# Mutating a nanobody against an HI0074 family subunit

The target was the HI0074 family nucleotidyltransferase substrate-binding subunit from Sphaerochaeta.

Target sequence: MSRDIPWVNHLSHYALALSQLADAVVLAKQRSLSALEQQGMIHSFENTHELSWKLLRNYLKDQDIQKLYGPKDAVHAALAVGLIQEGKPWMDMIRDCGLIYDLEFTDEIVTRITGSYIHNFQKLLETFDGFRVK

Starting nanobody, numbered sequentially along the chain: QVQLVESGGGLVQAGGSLRLSCAASGSNIKYYIMGWYRQAPGKQRELVAAILGGSYRSYADSVKGRFTLSRDNAKNTVYLQMNSLKPEDTAVYYCNVANGSDYWGQGTQVTVSS

In silico complex, binder last:
Amino acid sequence: MSRDIPWVNHLSHYALALSQLADAVVLAKQRSLSALEQQGMIHSFENTHELSWKLLRNYLKDQDIQKLYGPKDAVHAALAVGLIQEGKPWMDMIRDCGLIYDLEFTDEIVTRITGSYIHNFQKLLETFDGFRVK
Amino acid sequence: QVQLVESGGGLVQAGGSLRLSCAASGSNIKYYIMGWYRQAPGKQRELVAAILGGSYRSYADSVKGRFTLSRDNAKNTVYLQMNSLKPEDTAVYYCNVANGSDYWGQGTQVTVSS
């Protein structure tokens, strides 16, 4: 049996995933990405997003906030308690995760990752890292 | 809000060195991508170096091996050590942090004479 590790273990996994996404974002600031590199960024985005809402869910459950069945529930609850300040980017991420297999939207999603979503993920990491400090 | 103040620019002969500093306030730069960009007259602003966290540094090919980016989290400051300077490095150098929006300093002039 594995030990139940609360949101702190999820924070570690989230930080690693975000680090990989941020490497792709830094590359995109230097030059245009190849089609393969764009797909690598989008995969890293999907993974980072999944870990972000599971981190939110696990923290909120630890705060006795229940019935968080998906990413929309986690975003709404996180807004209500002030863990995040804007809902729109987080809702846009959910939409974009539903579009990752449609190559027609690849450029738009890459643009939103590099220009917007990376900042939301980094702010979330800063917030939760602050909670870990004694 | 976020403010960035560059310093350390100046006039230097080719082959010389300069160290640029960018002091940040209103944001904890540890968590965000910080970058140095430069813009020569009549050219587009280009990325010179970027840092995320303690480990991740990226450099433009034209400066690799000559420029070193570092960060002091206690002073909330990033540095760009520029060695073996060439006349083509002449530009206004700008510090950038991306925290919700792109924030830019006022820039510091670097002039490399032959």

Nothing here was measured; all structures and binding effects were computed predictions.

## Candidate 1: Y32Q and N99T

Given Y32Q and N99T, the candidate was expected to bind less well than the baseline, here the starting nanobody. CDR1 exchanged an aromatic ring for a flexible amide, and CDR3 an amide for a branched alcohol. Neither design could be placed reliably on the target, so contacts offered no explanation. Both mutations were dropped.

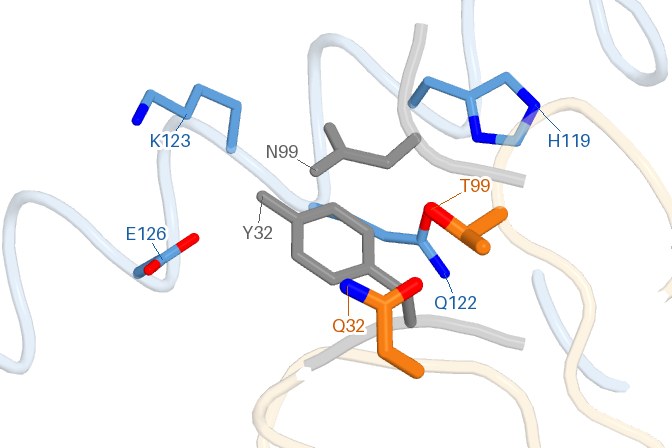
Y32Q and N99T with target His119, Gln122, Lys123 and Glu126; old side chains are gray, new ones orange and target residues blue. Only one of the repeated predictions is pictured each time, with dashes for its possible hydrogen bonds; the text counts only contacts that most of the models share.

## Candidate 2: A50V

Variant A50V behaved as a weaker binder in the prediction. Valine added a little branched, nonpolar bulk to CDR2, but the binding geometry remained uncertain and gave no reason for the decline. The baseline kept alanine.

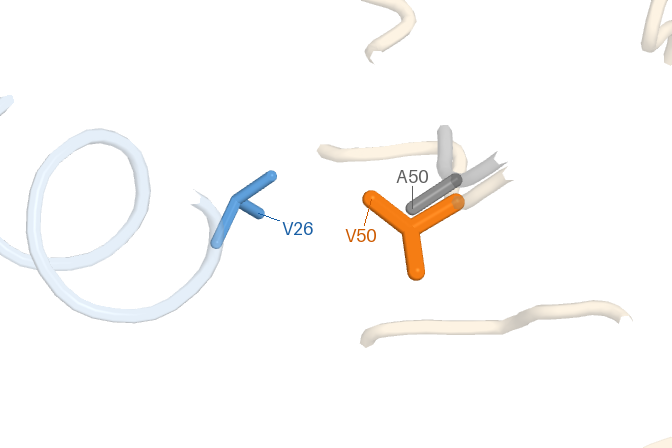
A50V shown with target Val26.

## Candidate 3: A50W

For A50W, the model expected binding to rise. The nanobody now took up a defined position, with its Trp50 lying against Ala22, Asp23 and Val26 on a target helix. The broad indole ring probably covered a surface that alanine and valine were too small to span. A50W entered the baseline.

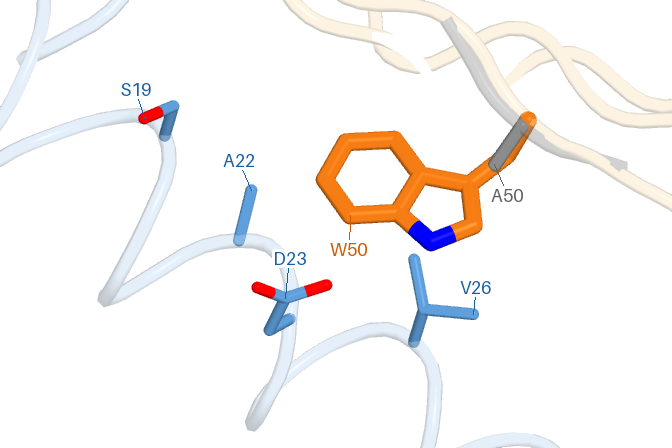
A50W with target Ser19, Ala22, Asp23 and Val26, the old binder superimposed on the new pose.

## Candidate 4: Y31W and Y56T

My read on the prediction for Y31W with Y56T: probably a large loss in affinity. Binder Tyr31 had rested against target Leu125, Glu126 and Asp129, hydrogen-bonding to the last. Binder Tyr56 had met target Ser19 and hydrogen-bonded to Asp23. With both phenol groups replaced, no dependable complex emerged. Either mutation could have been responsible, and neither was kept.

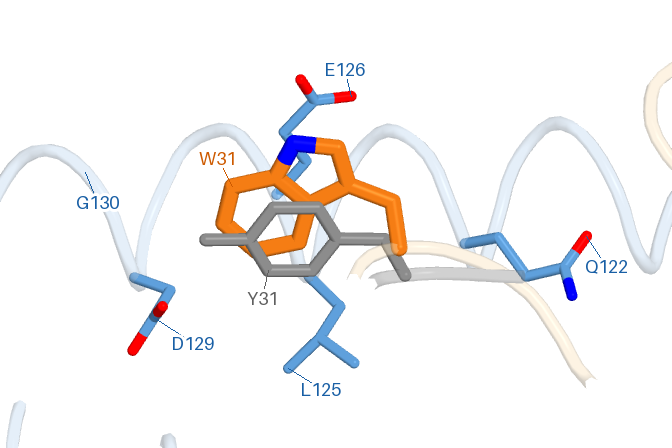
Y31W overlaid on the earlier pose, with target Gln122, Leu125, Glu126 and Asp129.

## Candidate 5: L52R

Given L52R, predicted binding fell short of the baseline. Leu52 in CDR2 had sat against target Leu18 and Ser19, whereas arginine only grazed Asp23. The nanobody shifted, gaining contacts with target His119 and Glu126 but losing others, including that of its Trp50 with target Ala22. A long, charged side chain seemed ill suited to the partly nonpolar site, and leucine stayed.

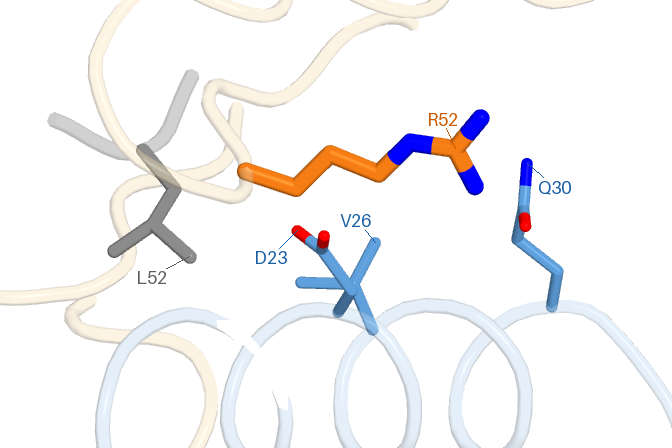
L52R with target Asp23, Val26 and Gln30, the old binder superimposed on the new pose.

## Candidate 6: I33Y

Variant I33Y was modelled as a severely compromised binder. Ile33 in CDR1 had bridged the target's helices through nonpolar contacts with Ala22, Val26 and Ile118. The tyrosine variant had no reliable placement, perhaps because its larger, polar-tipped ring could not fit the same space. It was discarded.

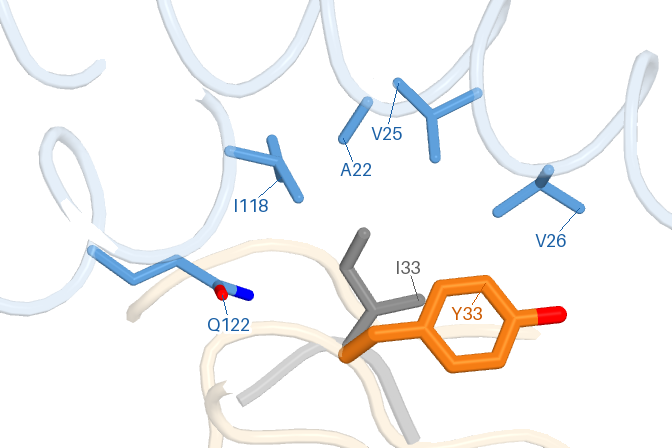
I33Y overlaid on the earlier pose, with target Ala22, Val25, Val26, Ile118 and Gln122.

## Candidate 7: D102Q

For D102Q, the model expected binding to fall sharply. Asp102 in CDR3 had formed a salt bridge with target Lys29. Neutral glutamine could not supply that charge pairing, which may explain why the complex became uncertain. Aspartate was retained.

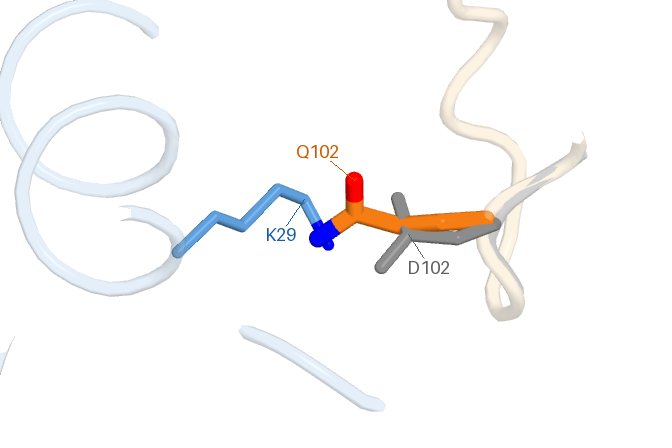
D102Q overlaid on the earlier pose, with target Lys29.

## Candidate 8: L52V

I read L52V as a probable large loss in computed affinity. The binder's leucine had reached target Leu18 and Ser19; with valine, no convincing arrangement was found. Valine is also nonpolar, but shorter and branched nearer the backbone. Together with the arginine result, this suggested that the site needed leucine's shape as well as its hydrophobicity. The baseline stood.

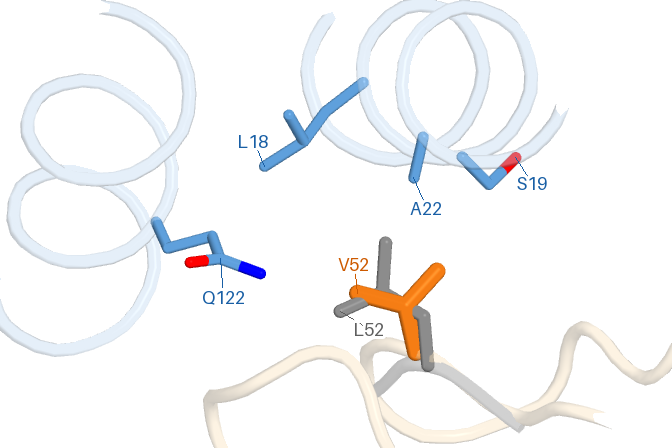
L52V with target Leu18, Ser19, Ala22 and Gln122.

## Candidate 9: G54D and Y56F

Given G54D and Y56F, the candidate was expected to surpass the baseline in binding by a wide margin. CDR2 position 54 made no persistent contact before or after. Binder Phe56 lacked the hydroxyl for tyrosine's hydrogen bond to target Asp23 and had no stable partner in this model. Elsewhere, binder Ile33 gained target Val25, while binder Leu52 lost target Ser19. These contacts did not explain the gain, and neither mutation could be credited alone. Both joined the baseline.

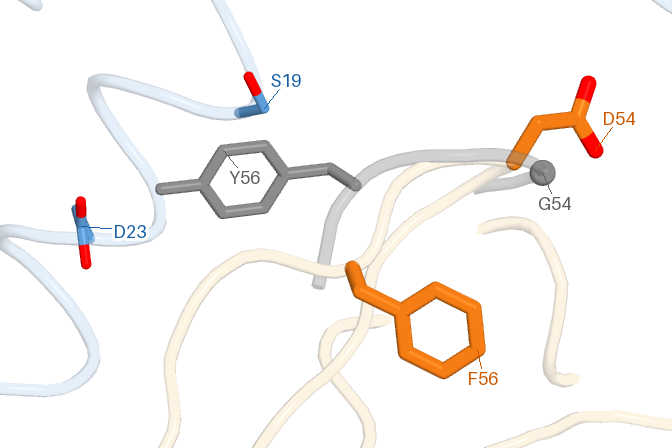
Y56F and G54D with target Ser19 and Asp23.

## Candidate 10: A98D

Variant A98D behaved in the model as a binder roughly equivalent to the baseline. Ala98 in CDR3 had touched target Lys29 and made a backbone hydrogen bond to Gln122. Aspartate instead formed a salt bridge with Lys29 and leaned on target His119. Binder Tyr32 and Gly100 gained hydrogen bonds, while binder Asn99 lost its hold on His119. The exchanges apparently cancelled, and the mutation was not adopted.

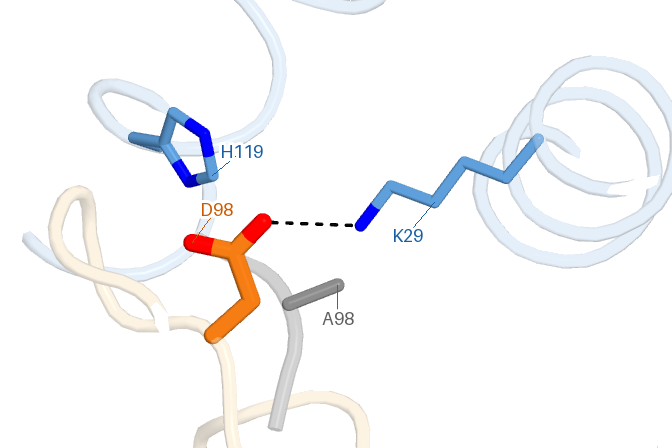
A98D with target Lys29 and His119.

## Candidate 11: N28S

For N28S, predicted binding rose. Asn28 in CDR1 had only brushed target Glu126, and the smaller serine made no lasting contact, so the benefit was probably indirect. Binder Ile33 drew away from target Val25 and Val26 and settled against Gln122, taking over from binder Tyr31 as its backbone hydrogen-bond partner. Framework Tyr37 also met target Lys29. N28S was carried forward.

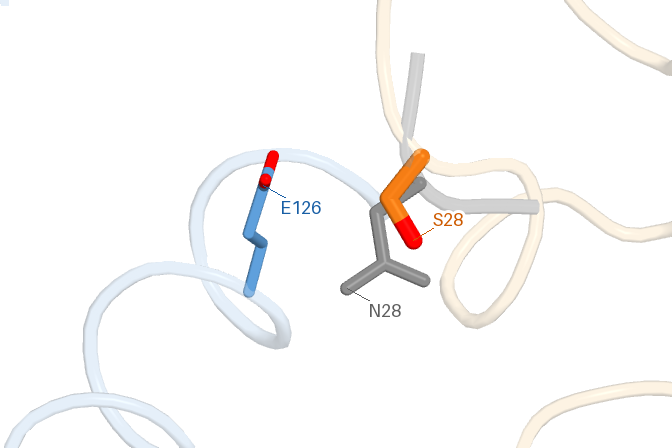
N28S with target Glu126.

## Candidate 12: A98D

My read on A98D in the Ser28 baseline: probably a loss in predicted affinity. Binder Ala98 now sat against target Ile118, with its backbone bonded to Gln122. Aspartate again paired with target Lys29 and also hydrogen-bonded to His119, but binder Ile33 lost its packing against target Ile118 and Gln122. The polar gains seemed not to repay the lost fit, so a previously neutral mutation was rejected as harmful.

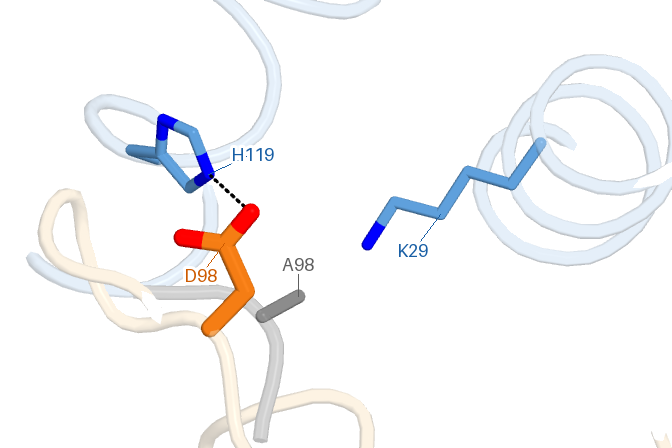
A98D with target Lys29 and His119, the old binder superimposed on the new pose.

## Candidate 13: S55G and N99T

Given S55G and N99T, binding was expected to fall far short of the baseline. Neither original residue had engaged the target consistently; the new glycine did not either, and the threonine only skimmed target His119. Binder Asn96 lost its hydrogen bond to target Lys29, and binder Ile33 its packing against target Gln122. Glycine might have loosened CDR2, or threonine reshaped CDR3, but the effects could not be separated. Both were dropped.

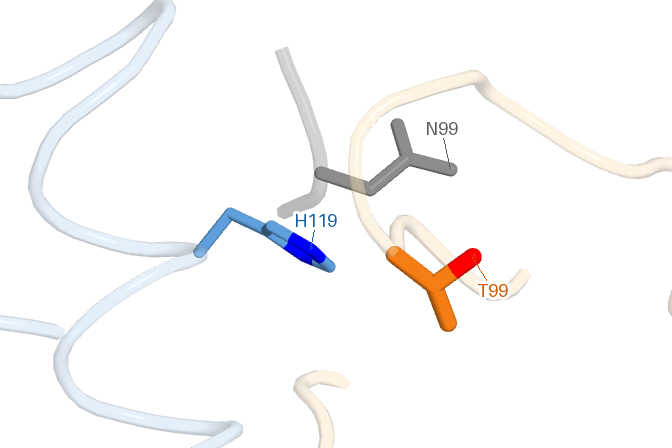
N99T with target His119.

## Candidate 14: D102Q

Variant D102Q, made on the updated baseline, again behaved as a much poorer binder in the prediction. This time binder Asp102 had no regular partner, while glutamine lay against target Lys29. Elsewhere, the salt bridge from binder Lys30 to target Asp129 disappeared. The local contacts explained little, but the repeated loss suggested that negative charge mattered here even without a fixed ion pair. Aspartate stayed.

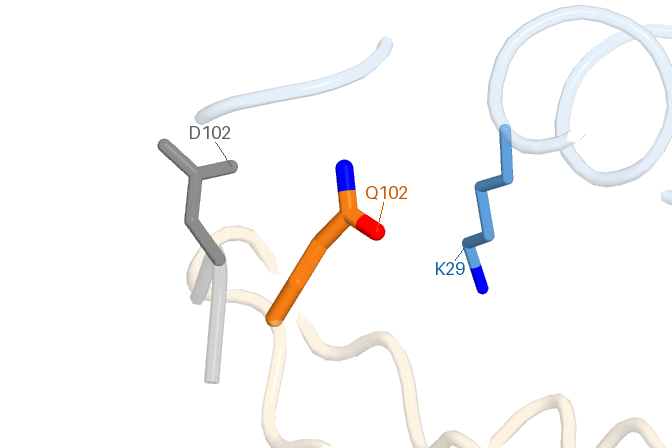
D102Q with target Lys29.

## Candidate 15: W50A and L52S

For W50A with L52S, the model expected binding to drop steeply. Binder Trp50 had covered target Ser19, Ala22, Asp23 and Val26 and hydrogen-bonded to Asp23; alanine scarcely reached Val26. Binder position 52 left target Leu18 for Ala22 and a hydrogen bond to Asp23. The nanobody moved, and its Lys30 and Ile33 lost contacts. Shrinking both side chains probably removed support for the whole orientation. Neither mutation was kept.

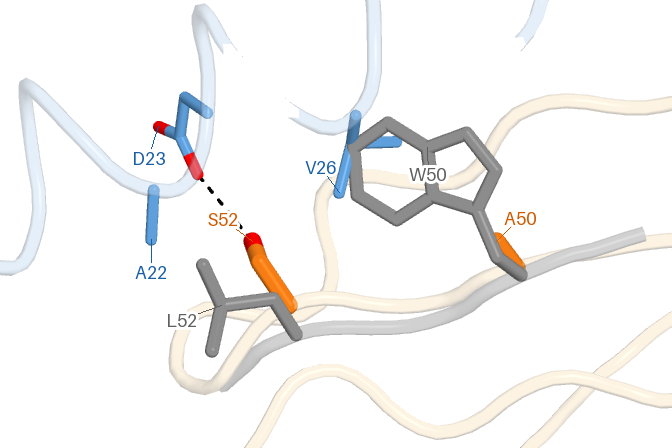
W50A and L52S with target Ala22, Asp23 and Val26, the old binder superimposed on the new pose.

## Candidate 16: A98D and N99T

I read A98D with N99T as a likely loss in modelled affinity. Binder position 98 exchanged target Ile118 and Gln122 for His119, with no salt bridge this time, and binder Thr99 made only glancing contact with His119. As with A98D alone, binder Ile33 lost packing against target Ile118 and Gln122, and binder Tyr37 against target Lys29. Threonine offered no evident rescue, and the baseline was unchanged.

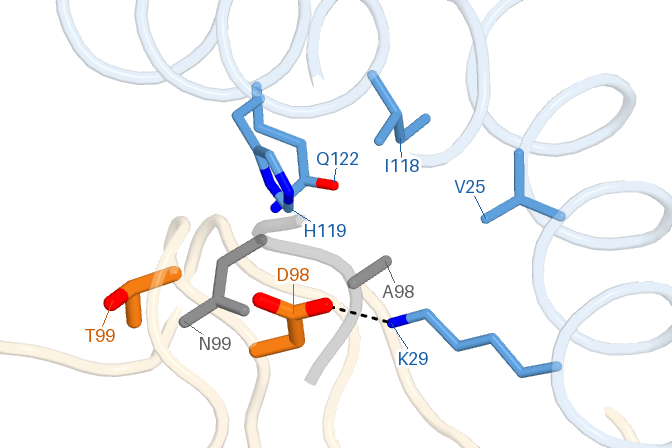
A98D and N99T with target Val25, Lys29, Ile118, His119 and Gln122.

## Candidate 17: L52S and A98D

Given L52S and A98D, the candidate was expected to bind far more weakly than the baseline. Binder position 52 traded target Leu18 for Ala22, Val26 and a hydrogen bond to Asp23. Binder position 98 traded target Ile118 and Gln122 for Lys29 and His119. The nanobody shifted, pulling its Ile33 off target Ala22 and Ile118. The loss exceeded that of A98D alone, suggesting that serine added a cost despite its hydrogen bond. Both were rejected.

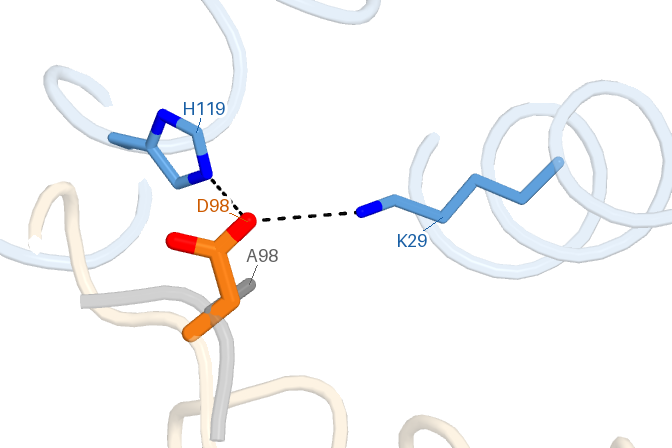
A98D with target Lys29 and His119, the old binder superimposed on the new pose.

## Candidate 18: W50A

Variant W50A was predicted to be a greatly weakened binder. It removed the ring that had stretched from target Ser19 to Val26 and hydrogen-bonded to Asp23, and the nanobody no longer had a trustworthy placement. The other accepted mutations did not compensate, supporting a role for binder Trp50 as an anchor. Tryptophan was retained.

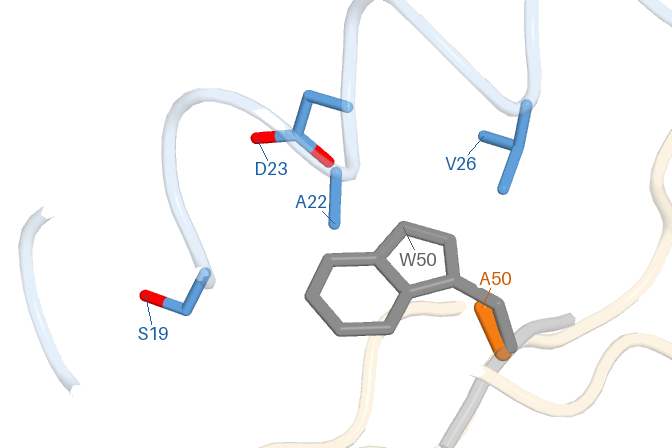
W50A overlaid on the earlier pose, with target Ser19, Ala22, Asp23 and Val26.

## The final design and what the predictions favored

The best design was candidate 11, carrying N28S, A50W, G54D and Y56F. It had a confidently modelled interface and was predicted to bind far better than the starting nanobody.

Final sequence: QVQLVESGGGLVQAGGSLRLSCAASGSSIKYYIMGWYRQAPGKQRELVAWILGDSFRSYADSVKGRFTLSRDNAKNTVYLQMNSLKPEDTAVYYCNVANGSDYWGQGTQVTVSS

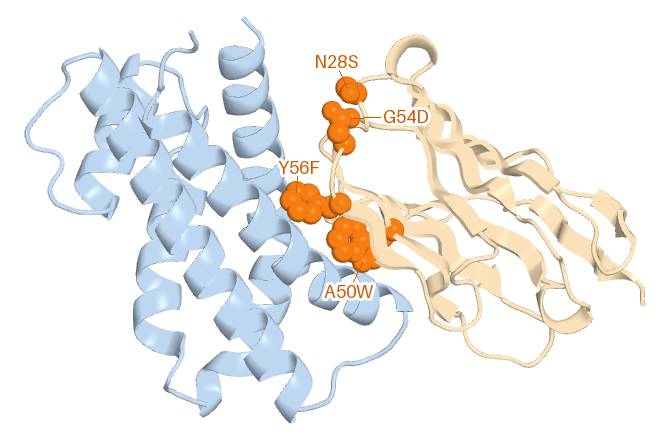
The final complex, with the target pale blue, the binder pale orange and side chains that differ from the start as orange spheres.

The predictions favored well-fitted hydrophobic side chains against the target's helices. On the binder, that meant a broad tryptophan at 50 over target Ser19, Ala22, Asp23 and Val26, leucine at 52 reaching target Leu18, and isoleucine at 33 between target Ala22 and Ile118. A small alanine at binder position 98 also met Ile118, and the backbones of binder residues 33 and 98 hydrogen-bonded to target Gln122.

Polar contacts surrounded this core. Binder Lys30 and Tyr31 engaged target Asp129, while binder Tyr37, Arg45, Asn96 and Ser101 gathered around target Lys29, although none was mutated alone. The predictions also preferred binder Ser28 and an acidic Asp102, despite their lack of stable contacts in the final model. Binder Asp54 and Phe56 were favored as a pair, with the phenyl ring finally lying against target Ala15, Leu16 and Ser19.

The predictions argued against small residues at binder position 50, shorter or charged ones at 52, tyrosine at 33, glutamine at 102 and, once Ser28 was present, aspartate at 98. They generally favored preserving the central packing over adding hydrogen bonds or salt bridges at its expense.